Mutations in a minibinder against a Paracoccaceae DNA-packaging protein

A loop phenylalanine, approached by two binder helices, was the most distinctive residue of the site on the target, a DNA-packaging protein from Paracoccaceae. All structures and binding outcomes were computed, and none was tested by experiment.

Target sequence: MTAPTLAGLQDHLSFTDDMAGYDVALLEQMLGAATATIERRLGFAVAVQFPAGWPDPLLLAVNMLAAHWYENREVTGAEAREIPFGVADIISDFRDWSF

Starting binder, 83 residues: HSLAYIILQRRIRKELERLSKPVMKYLLKFMATKDPGEKEEYKRLTKRDLKKLKKYVKENDVDEISRKAFRIPYRSVMKVLNQ

Here is the predicted structure of the unmutated complex.
């Protein structure tokens, strides 16, 4: 069963093996927030709608969003919370498909 | 920042969103197909439209928020295409 994972996010960020312990708590926080944000915008829980696992494009959307927030964590305020270009397109594709 | 600058940045943000749509359309097709010929064609189309988006960012006075919102998607798309 596929779902967003820390290892998947770390791979998306191109972490090497010696970076596996780097910012783990922060990355898990960003991953959880990104997952919640994606599901809120979809309007459904992905595991319920796709019981065989998250489709690859939705995993990409979560990783893009979490990576965006992680890499911009030094910027304060709402600016660090902006959704990167492309994420909305993935979400829109899956809203249309599921109805 | 002036009202004119704020209005300009809103227009730029809308154009970046418009330019990203075909990039993501072709990327999703690339991810979905198992045919090597189709994969190569969708990779080419994704790169073509990503280049248009990159050129727009280079040629326009894009604010820092929008630049940051572009940088990760660019790297993410290239990572997917090269796997």
């Amino acid at each position: 069963m596929t779902a967003p994972t820390l290892a998947g996010l770390q791979d998306h960020l191109s972490f090497t093996d010696d970076m596996a312990g780097y910012d783990v708590a922060l990355l898990e926080q960003m991953l959880g927030a990104a997952t919640a944000t994606i599901e809120r915008r979809l309007g459904f829980a992905v595991a319920v709608q796709f019981p065989a696992g998250w489709p690859d494009p939705l995993l990409l959307a979560v990783n893009m969003l979490a990576a965006h927030w992680y890499e911009n964590r030094e910027v304060t305020g709402a600016e660090a919370r902006e959704i990167p270009f492309g994420v909305a397109d993935i979400i829109s594709d899956f809203r249309d498909w599921s109805f | 920042h002036s009202l004119a600058y704020i209005i300009l940045q809103r227009r730029i943000r809308k154009e970046l969103e418009r330019l990203s749509k075909p990039v993501m359309k072709y990327l999703l097709k690339f991810m979905a197909t198992k045919d090597p010929g189709e994969k190569e064609e969708y990779k080419r189309l994704t790169k073509r439209d990503l280049k248009k988006l990159k050129k727009y960012v280079k040629e326009n006075d894009v604010d820092e928020i929008s630049r940051k919102a572009f940088r990760i998607p660019y790297r993410s798309v290239m990572k997917v295409l090269n796997q």

Binder helix 1 ran from that phenylalanine, Phe85, past target Asp89 and Ile90 to Pro57. Helix 3 also met Phe85 and lay along target Met64, His68, Glu71 and His12. Each trial mutated the best binder so far, called the reference, and was judged against it.

Trial 1 introduced p.Ala69Trp in helix 3, where alanine touched target Phe85 and shared a backbone hydrogen bond with it. The mutation was predicted to improve binding and was carried forward. Tryptophan kept the bond and also reached target Glu82 and Pro84. Binder Ser20, Met24 and Leu53 met Phe85 as Leu16 left it, while Ser20 lost its hydrogen bond to target Asp89. Broader coverage of the loop probably outweighed the losses.

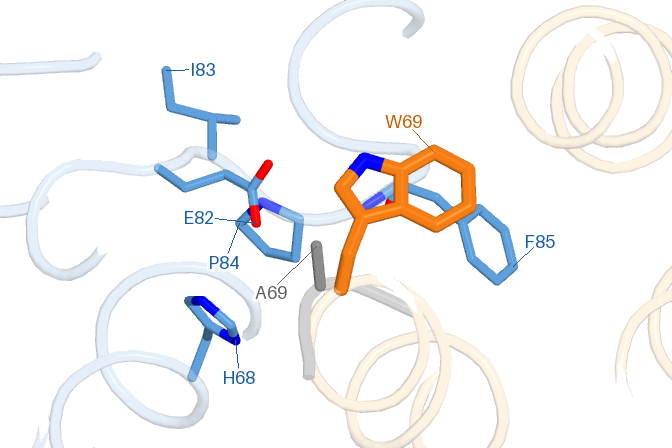
Binder p.Ala69Trp, with the old side chain gray, the new one orange, and target residues including Glu82, Pro84 and Phe85 blue. Dashes in these pictures mark polar contacts in a single prediction; the description keeps to bonds found in a majority of the models.

Trial 2 combined p.Arg13Val, p.Met24Glu and p.Met31Leu in helix 1. Arg13 had formed a salt bridge with target Glu82, Met24 had touched target Phe85, Gly86, Asp89 and Ile90, and Met31 target Asp56, Pro57 and Leu60. The set was expected to reduce affinity greatly and was dropped. No reliable complex emerged, although a carboxylate beside Asp89 was a plausible liability.

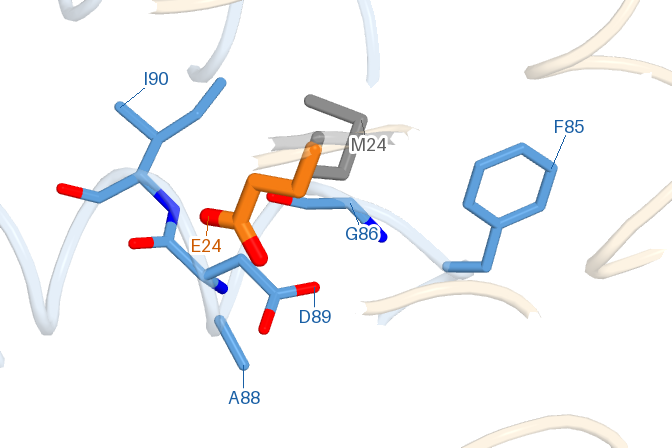
Binder p.Met24Glu, overlaid on the earlier pose, near target Phe85, Asp89 and Ile90.

Trial 3 made p.Met24Trp, p.Leu53Pro and p.Ile72Val. Met24 and helix 2 residue Leu53 had both touched target Phe85, and Ile72 target Ala67, His68 and Glu71. Predicted binding was severely impaired. Trp24 reached target Met64 and hydrogen-bonded to Asp89, and Val72 kept its partners, but Pro53 left the interface and binder Trp69 lost its backbone bond. Proline may have distorted helix 2, though its effect was not isolated.

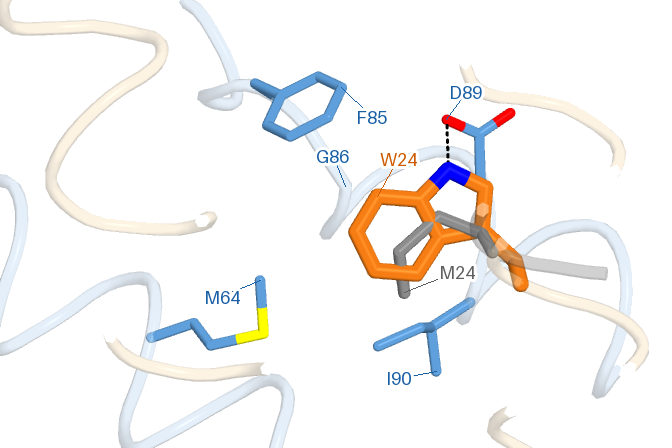
Binder p.Met24Trp beside target Met64, Phe85 and Asp89.

In trial 4, p.Glu17Lys reversed the charge of a helix 1 residue that had no stable target contact in the reference. It was expected to hurt. Lysine found no partner either, so the contacts left the result unexplained.

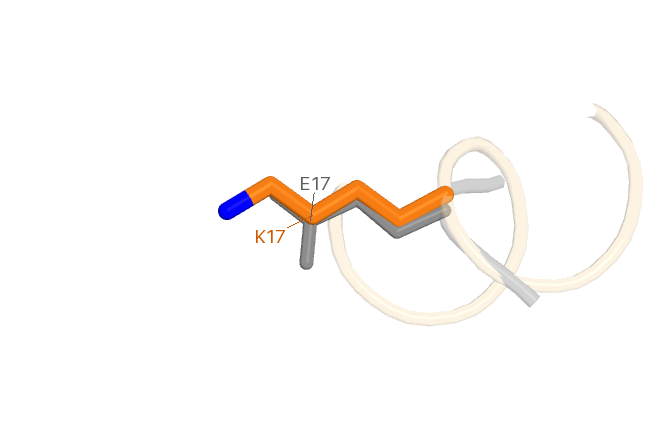
Binder p.Glu17Lys, with no target residue near enough to draw.

Trial 5 joined p.Ser20Val, p.Leu50Met and p.Lys79Glu. Ser20 had rested against target Phe85, Leu50 had grazed it, and Lys79 had touched target Asp11 and His12, hydrogen-bonding to the Asp11 backbone. A large loss of affinity was predicted. Val20 stayed on Phe85, Met50 made no lasting contact, and Glu79 only brushed its partners, perhaps repelled by Asp11. Packing around Phe85 also shifted and binder Trp69 lost its backbone bond, so no single cause stood out.

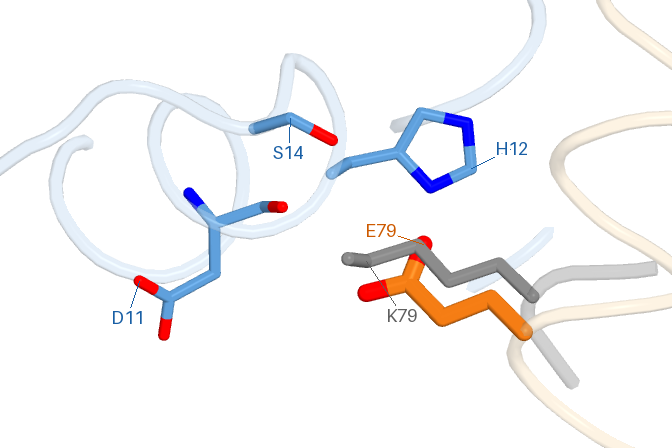
Binder p.Lys79Glu near target Asp11, His12 and Ser14.

Trial 6 comprised p.Met24Tyr, p.Leu50Phe and p.Arg75Gln. Met24 had lain between target Phe85 and Ile90, whereas Leu50 had only skimmed Phe85, and Arg75 target Leu13 and Glu71. Together they were expected to hurt badly. The binder could not be placed with confidence, possibly because two added rings crowded the space around Phe85.

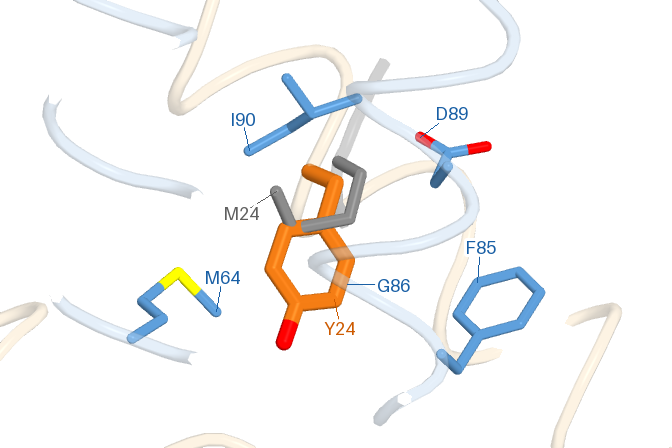
Binder p.Met24Tyr with target Met64, Phe85, Asp89 and Ile90.

Trial 7 tested p.Lys54Met at a helix 2 position lacking any persistent target contact. The mutation was predicted to impair binding. Methionine likewise stayed off the target, and a new hydrogen bond from binder Trp69 to the target Ile83 backbone did not account for the decline.

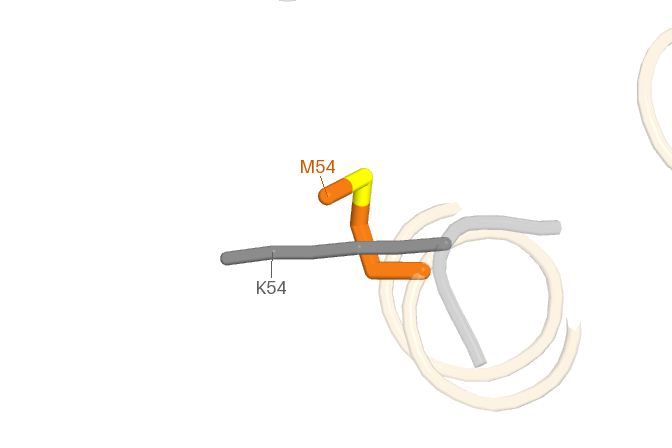
Binder p.Lys54Met, with no target residue in drawing range.

In trial 8, p.Trp69Ser removed the ring that lay against target Glu82, Pro84 and Phe85. This was expected to reduce affinity, so tryptophan stayed. Serine kept the backbone bond but touched only Phe85, much as alanine had. The advantage of tryptophan therefore seemed to come from side-chain packing.

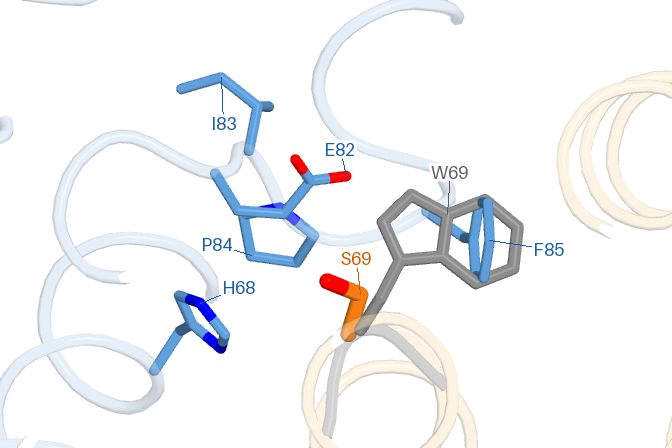
Binder p.Trp69Ser against target Glu82, Pro84 and Phe85.

Trial 9 made p.Leu50Tyr in helix 2, where leucine had marginal contact with target Phe85. Predicted affinity fell steeply. Tyrosine held no steady contact, binder Met24 and Leu53 came off Phe85, and binder Ile72 lost target Ala67. The larger, more polar side chain may have disturbed how the helices fitted around the loop.

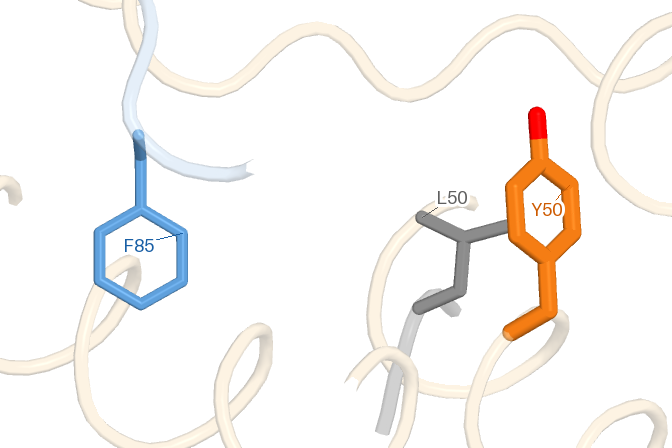
Binder p.Leu50Tyr near target Phe85.

Trial 10 examined p.Lys79Leu, replacing the helix 3 lysine that engaged target Asp11 and His12. Predicted binding was essentially unchanged, and the reference was retained. Leucine kept only His12, while binder Trp69 gained a hydrogen bond to the target Ile83 backbone. The link to Asp11 thus appeared dispensable.

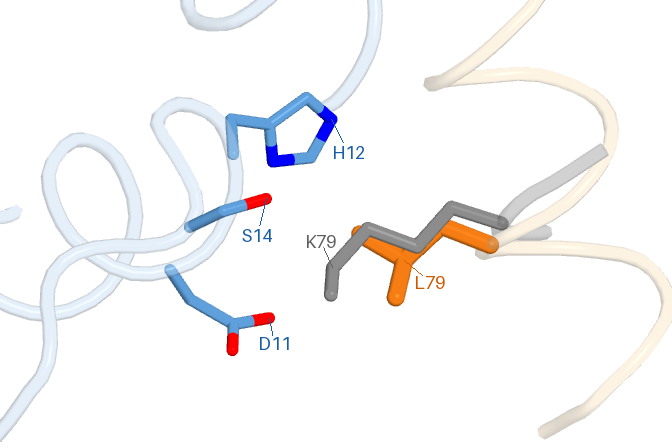
Binder p.Lys79Leu beside target Asp11, His12 and Ser14.

Trial 11 grouped p.Arg13Glu, p.Arg75Trp and p.Lys79Arg. Arg13 had paired with target Glu82, Arg75 had brushed target Leu13 and Glu71, and Lys79 had engaged target Asp11 and His12. The group was predicted to impair binding greatly. Glu13 paired with target Arg81, Trp75 had no stable partner, and Arg79 added a hydrogen bond to target Ser14. Binder Trp69, however, lost Glu82 and its backbone bond, suggesting that new polar contacts could not offset a looser hold on the loop.

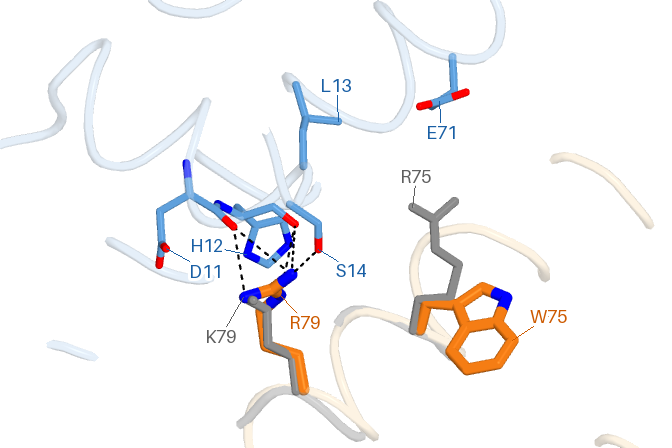
Binder p.Lys79Arg and p.Arg75Trp with target Asp11, His12, Ser14 and Glu71.

In trial 12, p.Leu28Val shortened a helix 1 side chain that spanned target Pro57 and Asp93. It was expected to reduce affinity sharply. Valine kept Pro57 but lost Asp93, and new contacts by binder Met24 and Trp69 did not compensate. The position probably needed leucine's reach, and valine also suits helices less well.

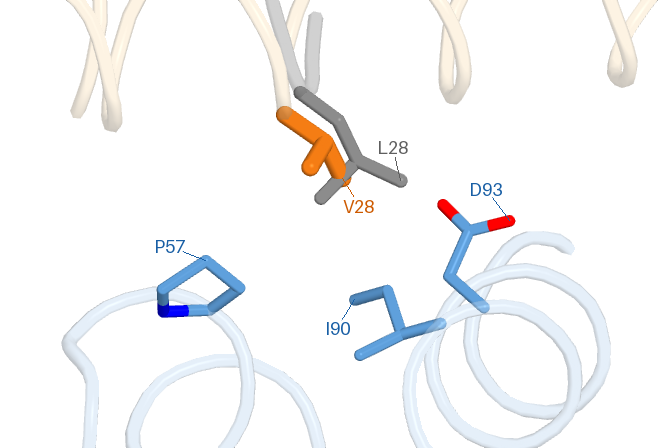
Binder p.Leu28Val near target Pro57, Ile90 and Asp93.

Trial 13 introduced p.Ile72His in helix 3, where isoleucine sat against target Ala67, His68 and Glu71. Weaker binding was predicted. Histidine retained only Glu71, suggesting that a flat, polar ring fitted this helical surface less well than a branched aliphatic chain.

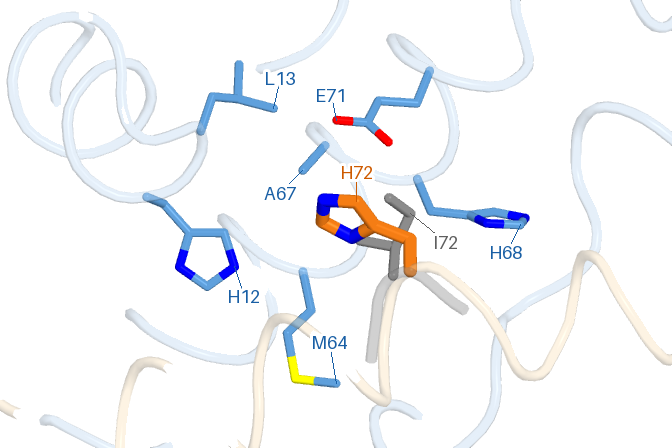
Binder p.Ile72His against target Ala67, His68 and Glu71.

Trial 14 applied p.Pro73Gly to the helix 3 proline touching target Met64, Pro84 and Phe85. The mutation was expected to hurt severely. Glycine scarcely reached Met64 and Phe85, binder Trp69 lost its backbone bond, and binder Phe70 left Phe85. Lost nonpolar bulk and added flexibility were the likely causes.

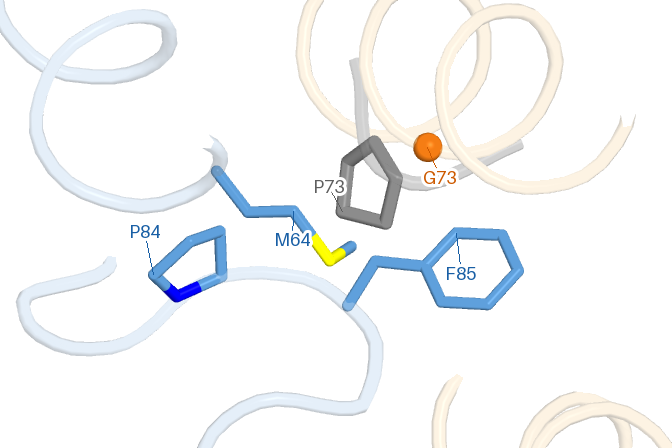
Binder p.Pro73Gly beside target Met64, Pro84 and Phe85.

Trial 15 combined p.Met31Tyr, p.Phe70Gln and p.Arg75Met. Met31 had covered target Asp56, Pro57 and Leu60, Phe70 had met target Phe85, and Arg75 had grazed target Leu13 and Glu71. Expected affinity was far lower. Tyr31 lost Leu60, Gln70 still touched Phe85, and Met75 had no lasting partner. Trading an aromatic neighbour of Phe85 for a polar one may have contributed, but was not tested alone.

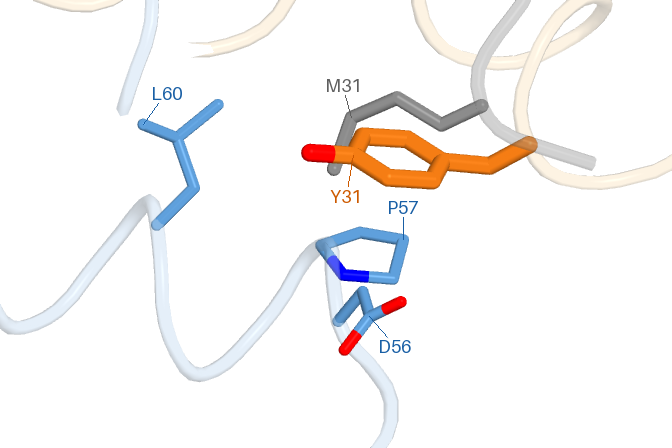
Binder p.Met31Tyr with target Asp56, Pro57 and Leu60.

Trial 16 made p.Ser66Asp, p.Trp69Tyr and p.Pro73Met in helix 3. Ser66 had lacked a steady contact, Trp69 had covered target Glu82, Pro84 and Phe85, and Pro73 target Met64, Pro84 and Phe85. The set was expected to enhance affinity and became the reference. Tyr69 touched target His68, Pro84, Phe85 and Val87 and hydrogen-bonded to the Phe85 backbone. Met73 lay on target Phe85 and Gly86, while Asp66 skimmed Phe85. Binder Arg13 gained a salt bridge to target Glu79 and Ser20 regained its bond to target Asp89, although binder Met24 and Leu53 left Phe85. A better fit around the loop seemed likely, but no single mutation could be credited.

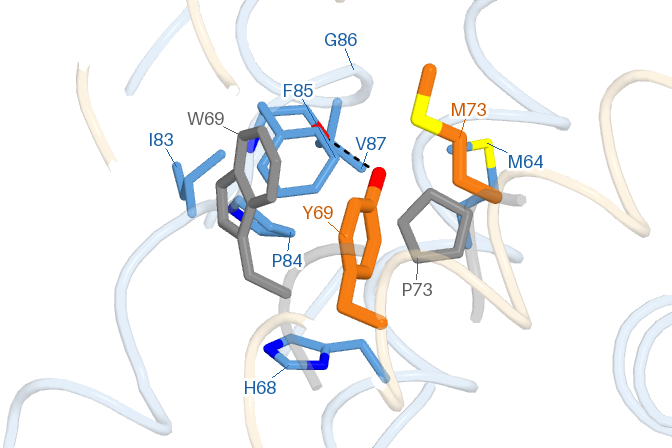
Binder p.Trp69Tyr and p.Pro73Met among target His68, Pro84, Phe85, Gly86 and Val87.

The best design overall carried p.Ser66Asp, p.Ala69Tyr and p.Pro73Met relative to the start. It was predicted to bind far better than the starting binder, with a confidently modelled interface.

Final binder: HSLAYIILQRRIRKELERLSKPVMKYLLKFMATKDPGEKEEYKRLTKRDLKKLKKYVKENDVDEIDRKYFRIMYRSVMKVLNQ

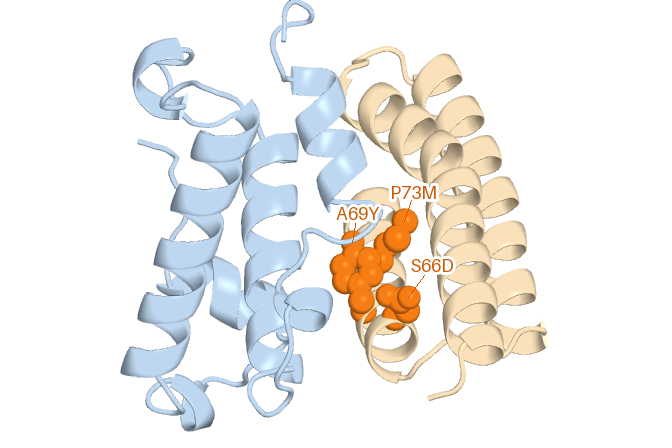
The final complex, with the target pale blue, the binder pale orange and side chains that differ from the start as orange spheres.

Overall, the predictions favored a binder that enclosed target Phe85, with an aromatic residue at position 69 hydrogen-bonded to the loop backbone and nonpolar side chains at 70 and 73. They favored aliphatic residues along the adjoining surface: isoleucine at 72 against target Ala67 and His68, leucine at 28 across target Pro57 and Asp93 and, less certainly, methionine at 24 and 31. Binder Arg13 and Lys21 complemented the acidic rim of target Glu79, Glu82 and Asp89, while position 79 tolerated leucine. The predictions argued against small side chains at 69, glycine at 73, valine at 28, histidine at 72 and tyrosine at 50, and against assuming that positions without steady target contact, such as 17 and 54, were free to change.